User: What is the target, and where does the binder sit?

Advisor: The target is an archaeal ParE toxin from the type II toxin-antitoxin system parDE. The site combines a strand near its N-terminus with lysine-rich helices and the hydrophobic residues between them.

User: Here is the target: MTYKAFFTPTFEKQLKQAKKKDKTLSDRLKKSIKKVCENHEAGKPLKHDLKGTRRIHLNPFVLVYSIEGETVAFHYYEHHDKAY

And the starting 93-residue minibinder: DLEARLTEALERADKSVDADVEASERSVFIFIYKKDSDRGLMFNAVLNDEGEYVLYISEGGRQVELAKVPAKDFPREVVKAARRFMRLRFRSQ

Co-folded model of the target and the binder:
């Protein structure tokens, strides 16, 4: 199942900032977007989430996304330590 | 090869942008960034069972379907759509 991608305003801003400041991270984020849309279960459910929110590790960051119907919504990434 | 061809075509269409293209068997992601700006455009295309790419733009917290195009026409049609949005979003300031 191939999913279409939706980017929250927060994540759009983060992608634009990463492109400017950290090309390696920018490239890793884009590859992870592709991976998730090819297999939405590539990431793990958040520990206390009942709404289908998942995360995929991009050490030292995690990328947080959710699934709604045939769409993957990409929310944000953050440093692993802050995600607990 | 599709990634390189699209990237080259998009950057040729507007010298003020950087483009990143990520393609897989059934999907294409296109990220266009205006140089020296916080502006960017984000497109996604997904191949359906009818052999057509369905092209979407994601902006402002919304996802809008732009077109359904046969896969053979997709490179031309996606560049055409992207040029339109680059004109609307990057030059209408």
């Amino acid at each position: 199942m191939t999913y279409k991608a939706f980017f929250t305003p927060t994540f759009e801003k983060q992608l634009k900032q990463a492109k400017k400041k950290d090309k390696t991270l920018s490239d890793r984020l884009k590859k992870s977007i592709k991976k998730v849309c090819e297999n939405h279960e590539a990431g793990k459910p958040l520990k206390h989430d009942l709404k289908g929110t998942r995360r995929i590790h991009l050490n030292p960051f995690v990328l947080v996304y959710s699934i709604e119907g045939e769409t993957v919504a990409f929310h944000y990434y953050e440093h692993h330590d802050k995600a607990y | 090869d599709l990634e390189a061809r699209l990237t080259e075509a998009l950057e040729r269409a507007d010298k003020s942008v950087d483009a990143d293209v990520e393609a897989s068997e059934r999907s294409v992601f296109i990220f266009i960034y205006k140089k020296d700006s916080d502006r960017g455009l984000m497109f996604n295309a997904v191949l359906n069972d009818e052999g057509e790419y369905v092209l979407y733009i994601s902006e402002g917290g919304r996802q809008v379907e732009l077109a359904k195009v046969p896969a053979k026409d997709f490179p031309r049609e996606v560049v055409k759509a992207a040029r339109r949005f680059m004109r609307l979003r990057f030059r209408s300031q």

How are its mutants judged?

Advisor: Each is compared with the template, the best binder so far, in which its swaps are made. All structures and binding outcomes here are computed, with nothing measured.

User: Does Phe31Tyr/Gln63Tyr make the binder bind better?

Advisor: No, predicted binding is far worse. In the template, Phe31 nestles against target Phe7, Leu15, Lys30 and Ile33, while Gln63 hydrogen-bonds to the backbone of target Ala5. The mutant cannot be placed reliably. A hydroxyl may suit that greasy patch poorly, but either swap could be responsible.

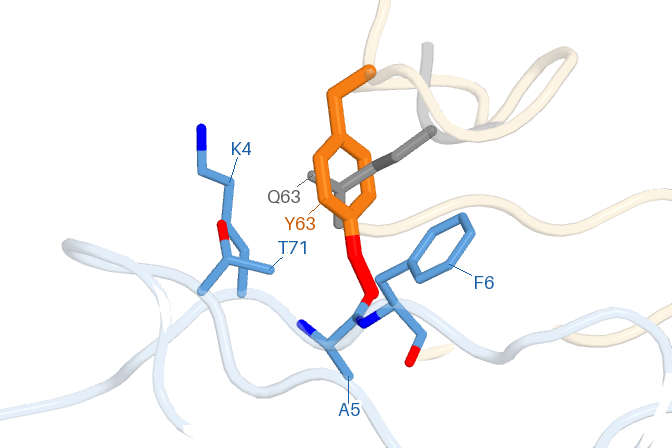
Gln63Tyr near target Lys4, Ala5 and Phe6, with the old side chain gray, the new one orange and target residues blue. In every panel, a dashed line is a polar contact in that particular model; the text counts only contacts that most of the models share.

User: Explain what Phe31Ile does to binding.

Advisor: It severely impairs predicted binding, leaving no dependable docking. Isoleucine is still hydrophobic, so the patch around target Phe7 probably needs the reach and flat shape of a phenyl ring.

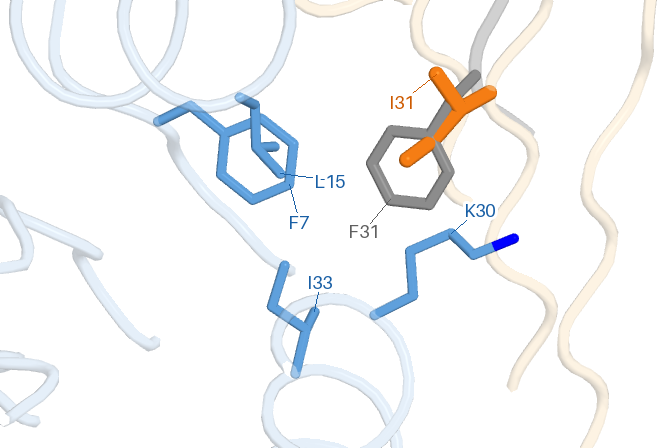
Phe31Ile among target Phe7, Leu15, Lys30 and Ile33.

User: Would binding be better or worse after Asp20Glu?

Advisor: Much worse, the prediction says. Both acids form salt bridges with target Lys19 and Lys30 and sit near the like-charged target Asp27. Glutamate even adds packing against that Lys19, so the contacts don't explain the drop.

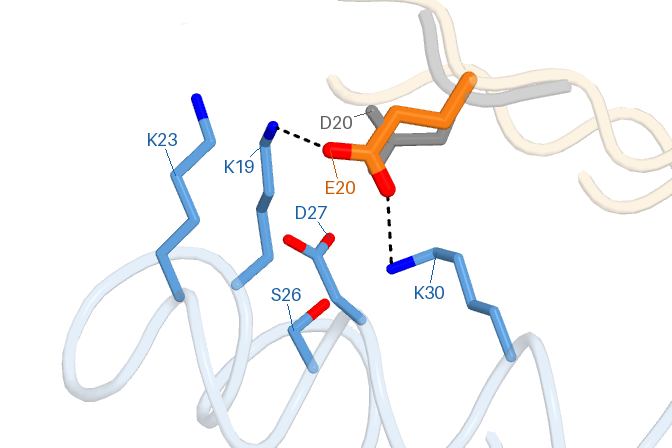
Asp20Glu beside target Lys19, Asp27 and Lys30.

User: Might Asp20Pro/Glu22Ala/Asn44Ala bind more poorly?

Advisor: Yes, far poorer binding is expected, and no trustworthy complex emerges. The swaps remove salt bridges to target Lys19, Lys30, Lys31 and Lys34, plus Asn44's hydrogen bond to the target Ala5 backbone. Proline may also distort the binder's first strand, though the effects can't be separated.

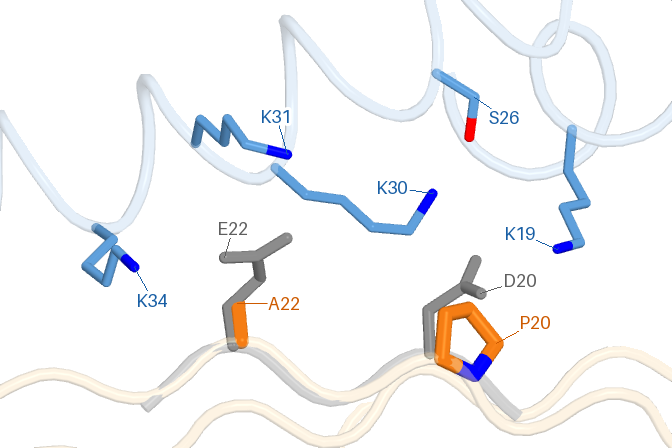
Glu22Ala and Asp20Pro laid onto the template's pose, near target Lys19, Lys30, Lys31 and Lys34.

User: Does Arg39Lys/Arg62Glu improve binding?

Advisor: No, modelled binding stays about the same, and the template stands. Before and after, position 39 only grazes target Lys16 and position 62 target Phe6, which may be why even a charge reversal is tolerated.

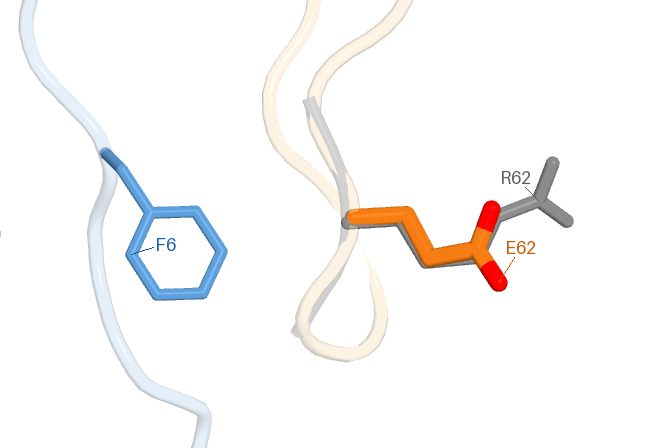
Arg62Glu near target Phe6.

User: What does Ser58Asn do to binding?

Advisor: It enhances predicted binding and becomes the template. On the fourth strand, serine hydrogen-bonds to the backbone of target Phe7. Asparagine bonds to that of target Ala5 instead, still resting against the phenylalanine. Its longer amide seems to fit this strand better, although the Ala23 backbone bond to target Lys34 and Phe31's contact with target Ile33 disappear.

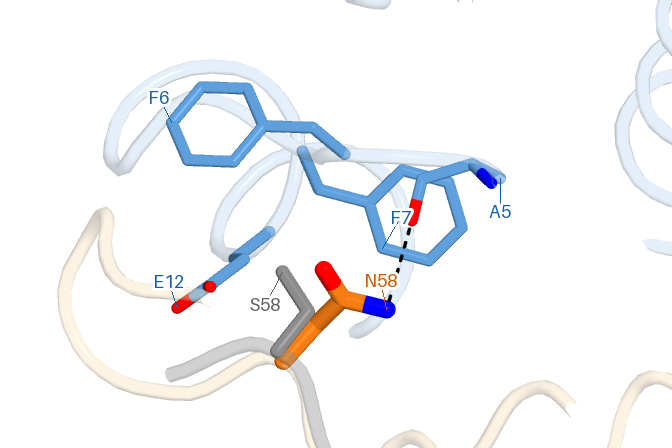
Ser58Asn alongside target Ala5, Phe6 and Phe7.

User: Better or worse after Glu22Gln/Phe29Tyr?

Advisor: Far worse, as modelled, with no reliable placement. The template's Glu22 pairs with target Lys31 and Lys34, and Phe29 lies against target Ala5, Ile33, Lys34 and Cys37. The lost charge or the added hydroxyl could be the cause.

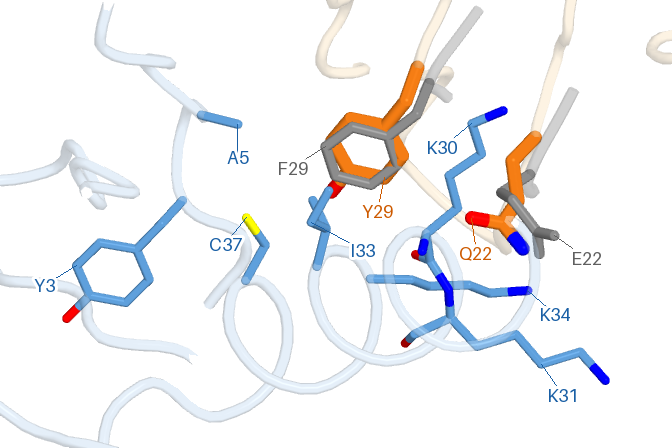
Phe29Tyr and Glu22Gln near target Lys31, Ile33, Lys34 and Cys37.

User: Might Tyr56Gln weaken binding?

Advisor: No, similar binding is expected, and the template keeps tyrosine. Either side chain lies along target Lys4. Elsewhere, the binder regains Ala23's hydrogen bond to target Lys34 and loses Gln63's to target Ala5.

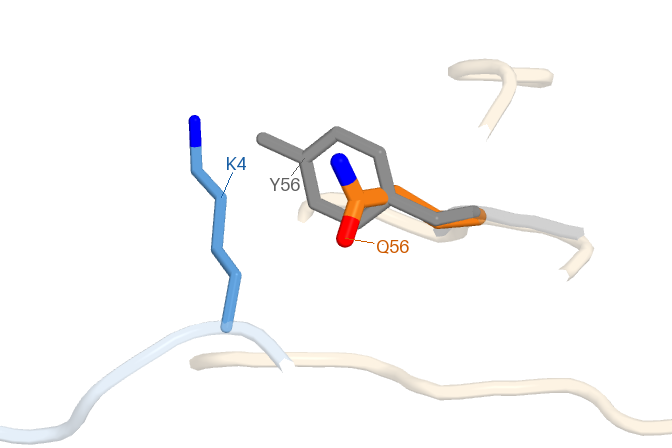
Tyr56Gln beside target Lys4.

User: Does Glu22Asp/Phe29Tyr bind better?

Advisor: No, computed binding is far worse, and the docking is again uncertain. Position 22 keeps its charge this time, so suspicion falls on the tyrosine hydroxyl crowding the patch at target Ile33 and Cys37. However, aspartate might also be too short to reach the target lysines.

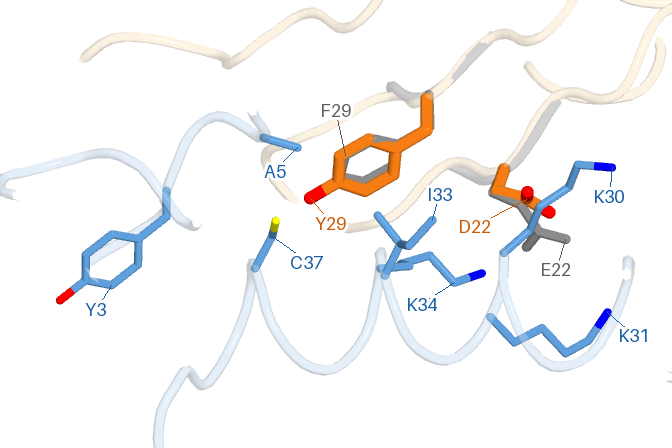
Phe29Tyr and Glu22Asp laid onto the template's pose, near target Lys31, Ile33, Lys34 and Cys37.

User: Explain the effect of Gly40Ala/Ala67Val.

Advisor: It strengthens predicted binding, and both swaps join the template. On the third strand, glycine hardly reaches target Lys16, whereas alanine's methyl settles against it, and Tyr33 gives up that contact. Position 67 has no stable target contact either way. The methyl is a plausible cause, but valine could help by favoring a strand conformation.

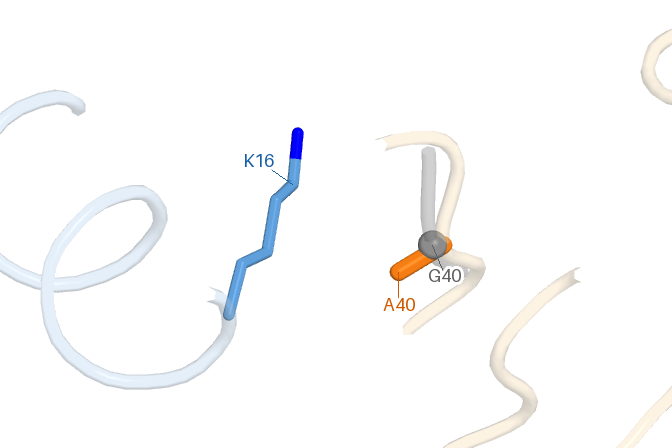
Gly40Ala beside target Lys16.

User: Would Tyr33Phe bind better or worse?

Advisor: Worse, by prediction. The second-strand tyrosine touches target Lys19 and Lys30 and hydrogen-bonds to the latter. Phenylalanine keeps only target Lys19, suggesting that the hydroxyl secures the other lysine.

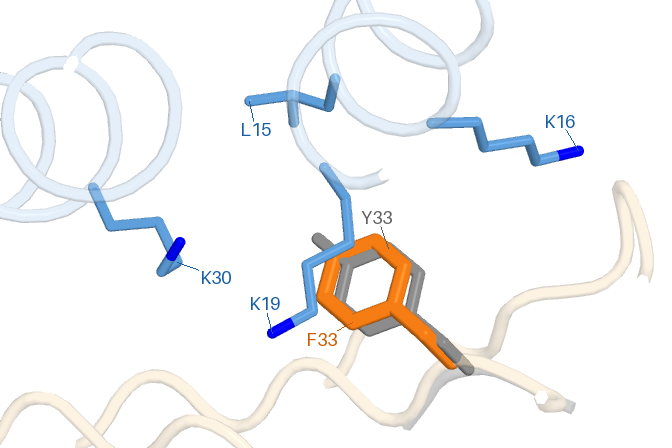
Tyr33Phe near target Lys19 and Lys30.

User: Should Arg26Lys/Asn44Met be expected to bind more poorly?

Advisor: Yes, much poorer binding is predicted. Lysine loses the loop arginine's hydrogen bond to target Thr2. Methionine touches target Lys4 and Ala5 but cannot replace asparagine's bond to the Ala5 backbone, and binder Asn58 loses its bond there too. Packing appears a poor substitute, though neither swap is tested alone.

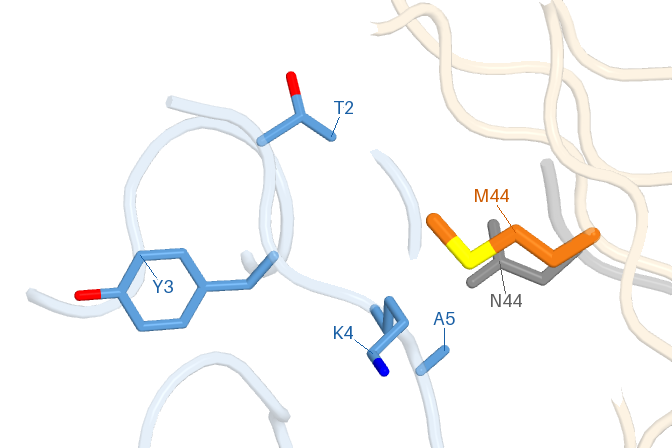
Asn44Met alongside target Thr2, Tyr3, Lys4 and Ala5.

User: Does Phe29Tyr/Met42Thr help binding?

Advisor: No, predicted binding falls sharply, with no credible arrangement of the complex. Met42 spans target Phe7, Glu12, Leu15 and Lys16, probably beyond threonine's reach. All three Phe29Tyr mutants fare badly, which implicates that swap without isolating it.

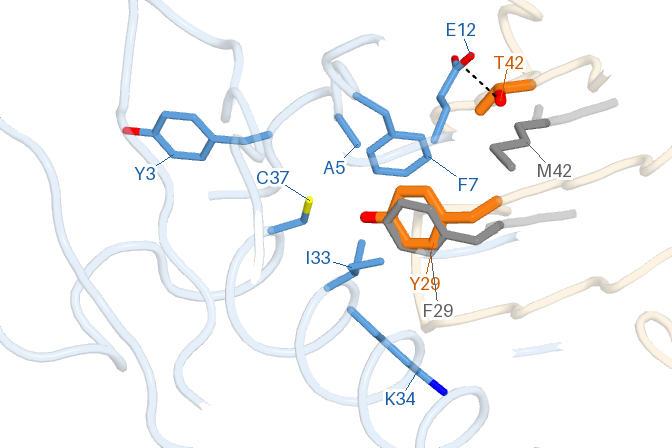
Phe29Tyr and Met42Thr near target Phe7, Glu12, Ile33 and Cys37.

User: What does Tyr56Val do?

Advisor: It impairs modelled binding. Valine still meets target Lys4, but amid some gains elsewhere, Asp20 loses packing against target Lys30 and Ser24 against target Glu38. Since glutamine is tolerated here, length may matter more than aromaticity.

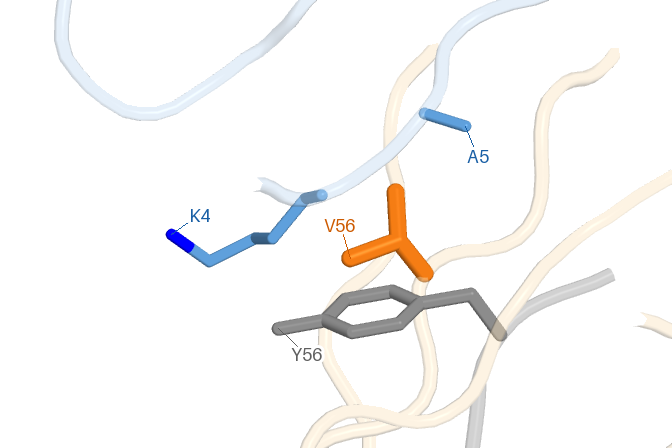
Tyr56Val beside target Lys4 and Ala5.

User: Is binding better or worse after Asp18Glu/Glu22Leu/Gln63Leu?

Advisor: Better, as computed, and all three enter the template. Glu18 forms a salt bridge with target Lys19, which aspartate scarcely reaches. Leu22 gives up a salt bridge but stays against target Lys30, Lys31 and Lys34, presumably on their hydrocarbon stems. Leu63 trades a hydrogen bond for packing across target Lys4, Ala5 and Phe6, and binder Asn58 adds a bond to the target Phe7 backbone. No single swap can take the credit.

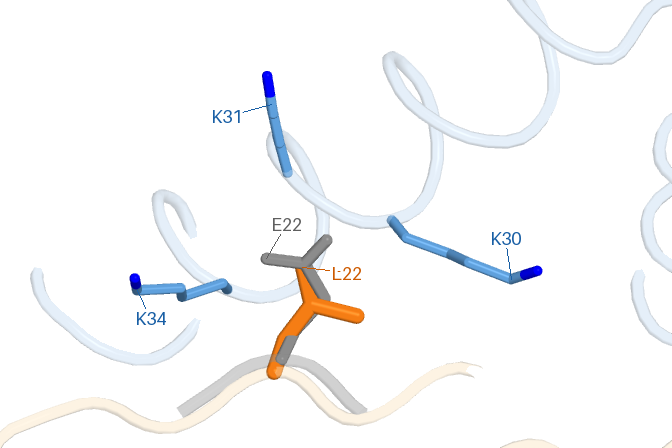
Glu22Leu beside target Lys30, Lys31 and Lys34.

User: Might Ser37Lys bind more poorly?

Advisor: No, predicted binding is similar, and serine stays. This loop position loses its backbone hydrogen bond to target Lys20, so that bond seems dispensable.

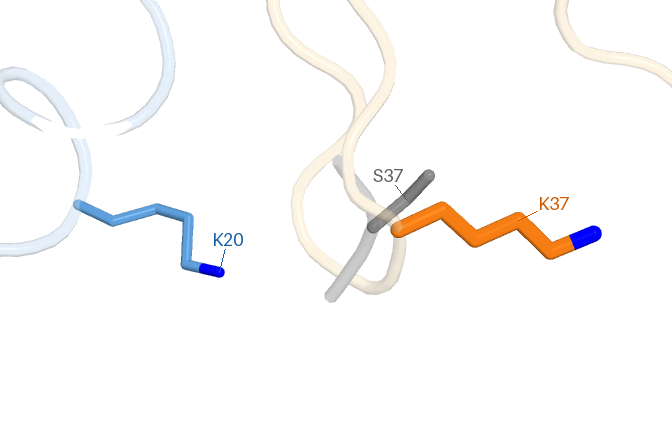
Ser37Lys near target Lys20.

User: Does Met42Gln/Leu63Glu raise binding?

Advisor: No, it is predicted to bind worse. Gln42 gains hydrogen bonds to target Glu12 and the target Phe7 backbone but leaves target Leu15 and Lys16. Glu63 retains only target Lys4, and the binder shifts position. The new polar contacts apparently fail to repay the lost hydrophobic packing.

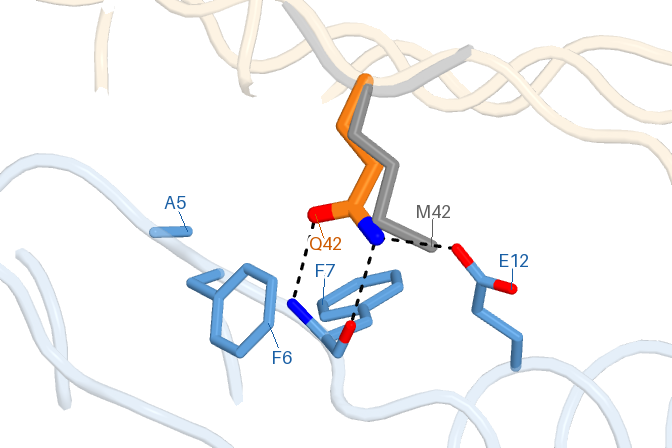
Met42Gln near target Phe6, Phe7 and Glu12, with the old binder laid onto the new pose.

User: Explain what Phe29Met/Gly61Asp does.

Advisor: It lowers predicted binding. Methionine keeps the ring's partners and adds target Ala5, while loop position 61 remains marginal. Elsewhere, Glu18 loses its salt bridge to target Lys19. Losing a rigid ring or a flexible glycine could matter, but the contacts don't settle it.

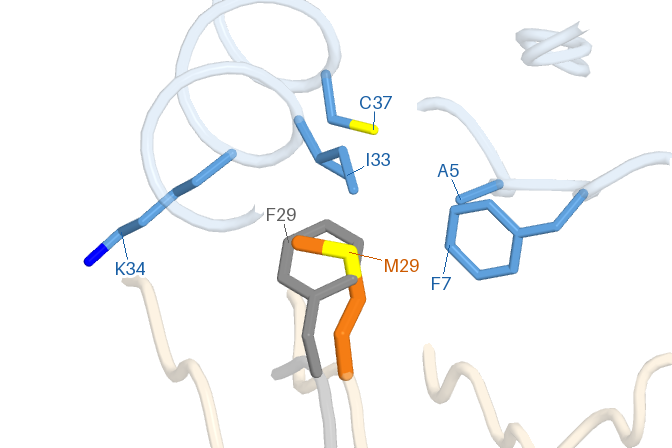
Phe29Met among target Ala5, Ile33, Lys34 and Cys37.

User: Which design comes out best overall?

Advisor: The one carrying Asp18Glu/Glu22Leu/Gly40Ala/Ser58Asn/Gln63Leu/Ala67Val. It is predicted to bind far better than the start, with a confidently modelled interface.

Its sequence: DLEARLTEALERADKSVEADVLASERSVFIFIYKKDSDRALMFNAVLNDEGEYVLYINEGGRLVELVKVPAKDFPREVVKAARRFMRLRFRSQ

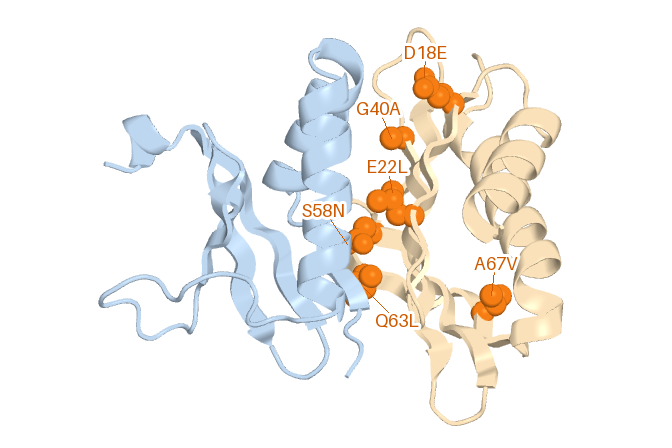
The final complex, with the target pale blue, the binder pale orange and side chains that differ from the start as orange spheres.

User: What does this target want from a binder?

Advisor: The predictions favor a hydrophobic center of binder Phe29, Phe31 and Met42, covering target Phe7, Leu15, Ile33 and Cys37. Along the target's strand, they favor amides at binder positions 44 and 58 to bond with the backbone, and a long side chain at 56. Facing target Lys19 and Lys30, they prefer the short acid Asp20 and the hydroxyl of Tyr33. Binder Glu18, Leu22, Ala40 and Leu63 supply a salt bridge and nonpolar packing, though their support comes only from combined swaps.

They argue against replacing the central rings, lengthening Asp20, removing Tyr33's hydroxyl or putting valine at 56. Less certainly, they disfavor polar residues at 42 and nonpolar ones at 44. Peripheral binder positions 37, 39 and 62 appear more forgiving.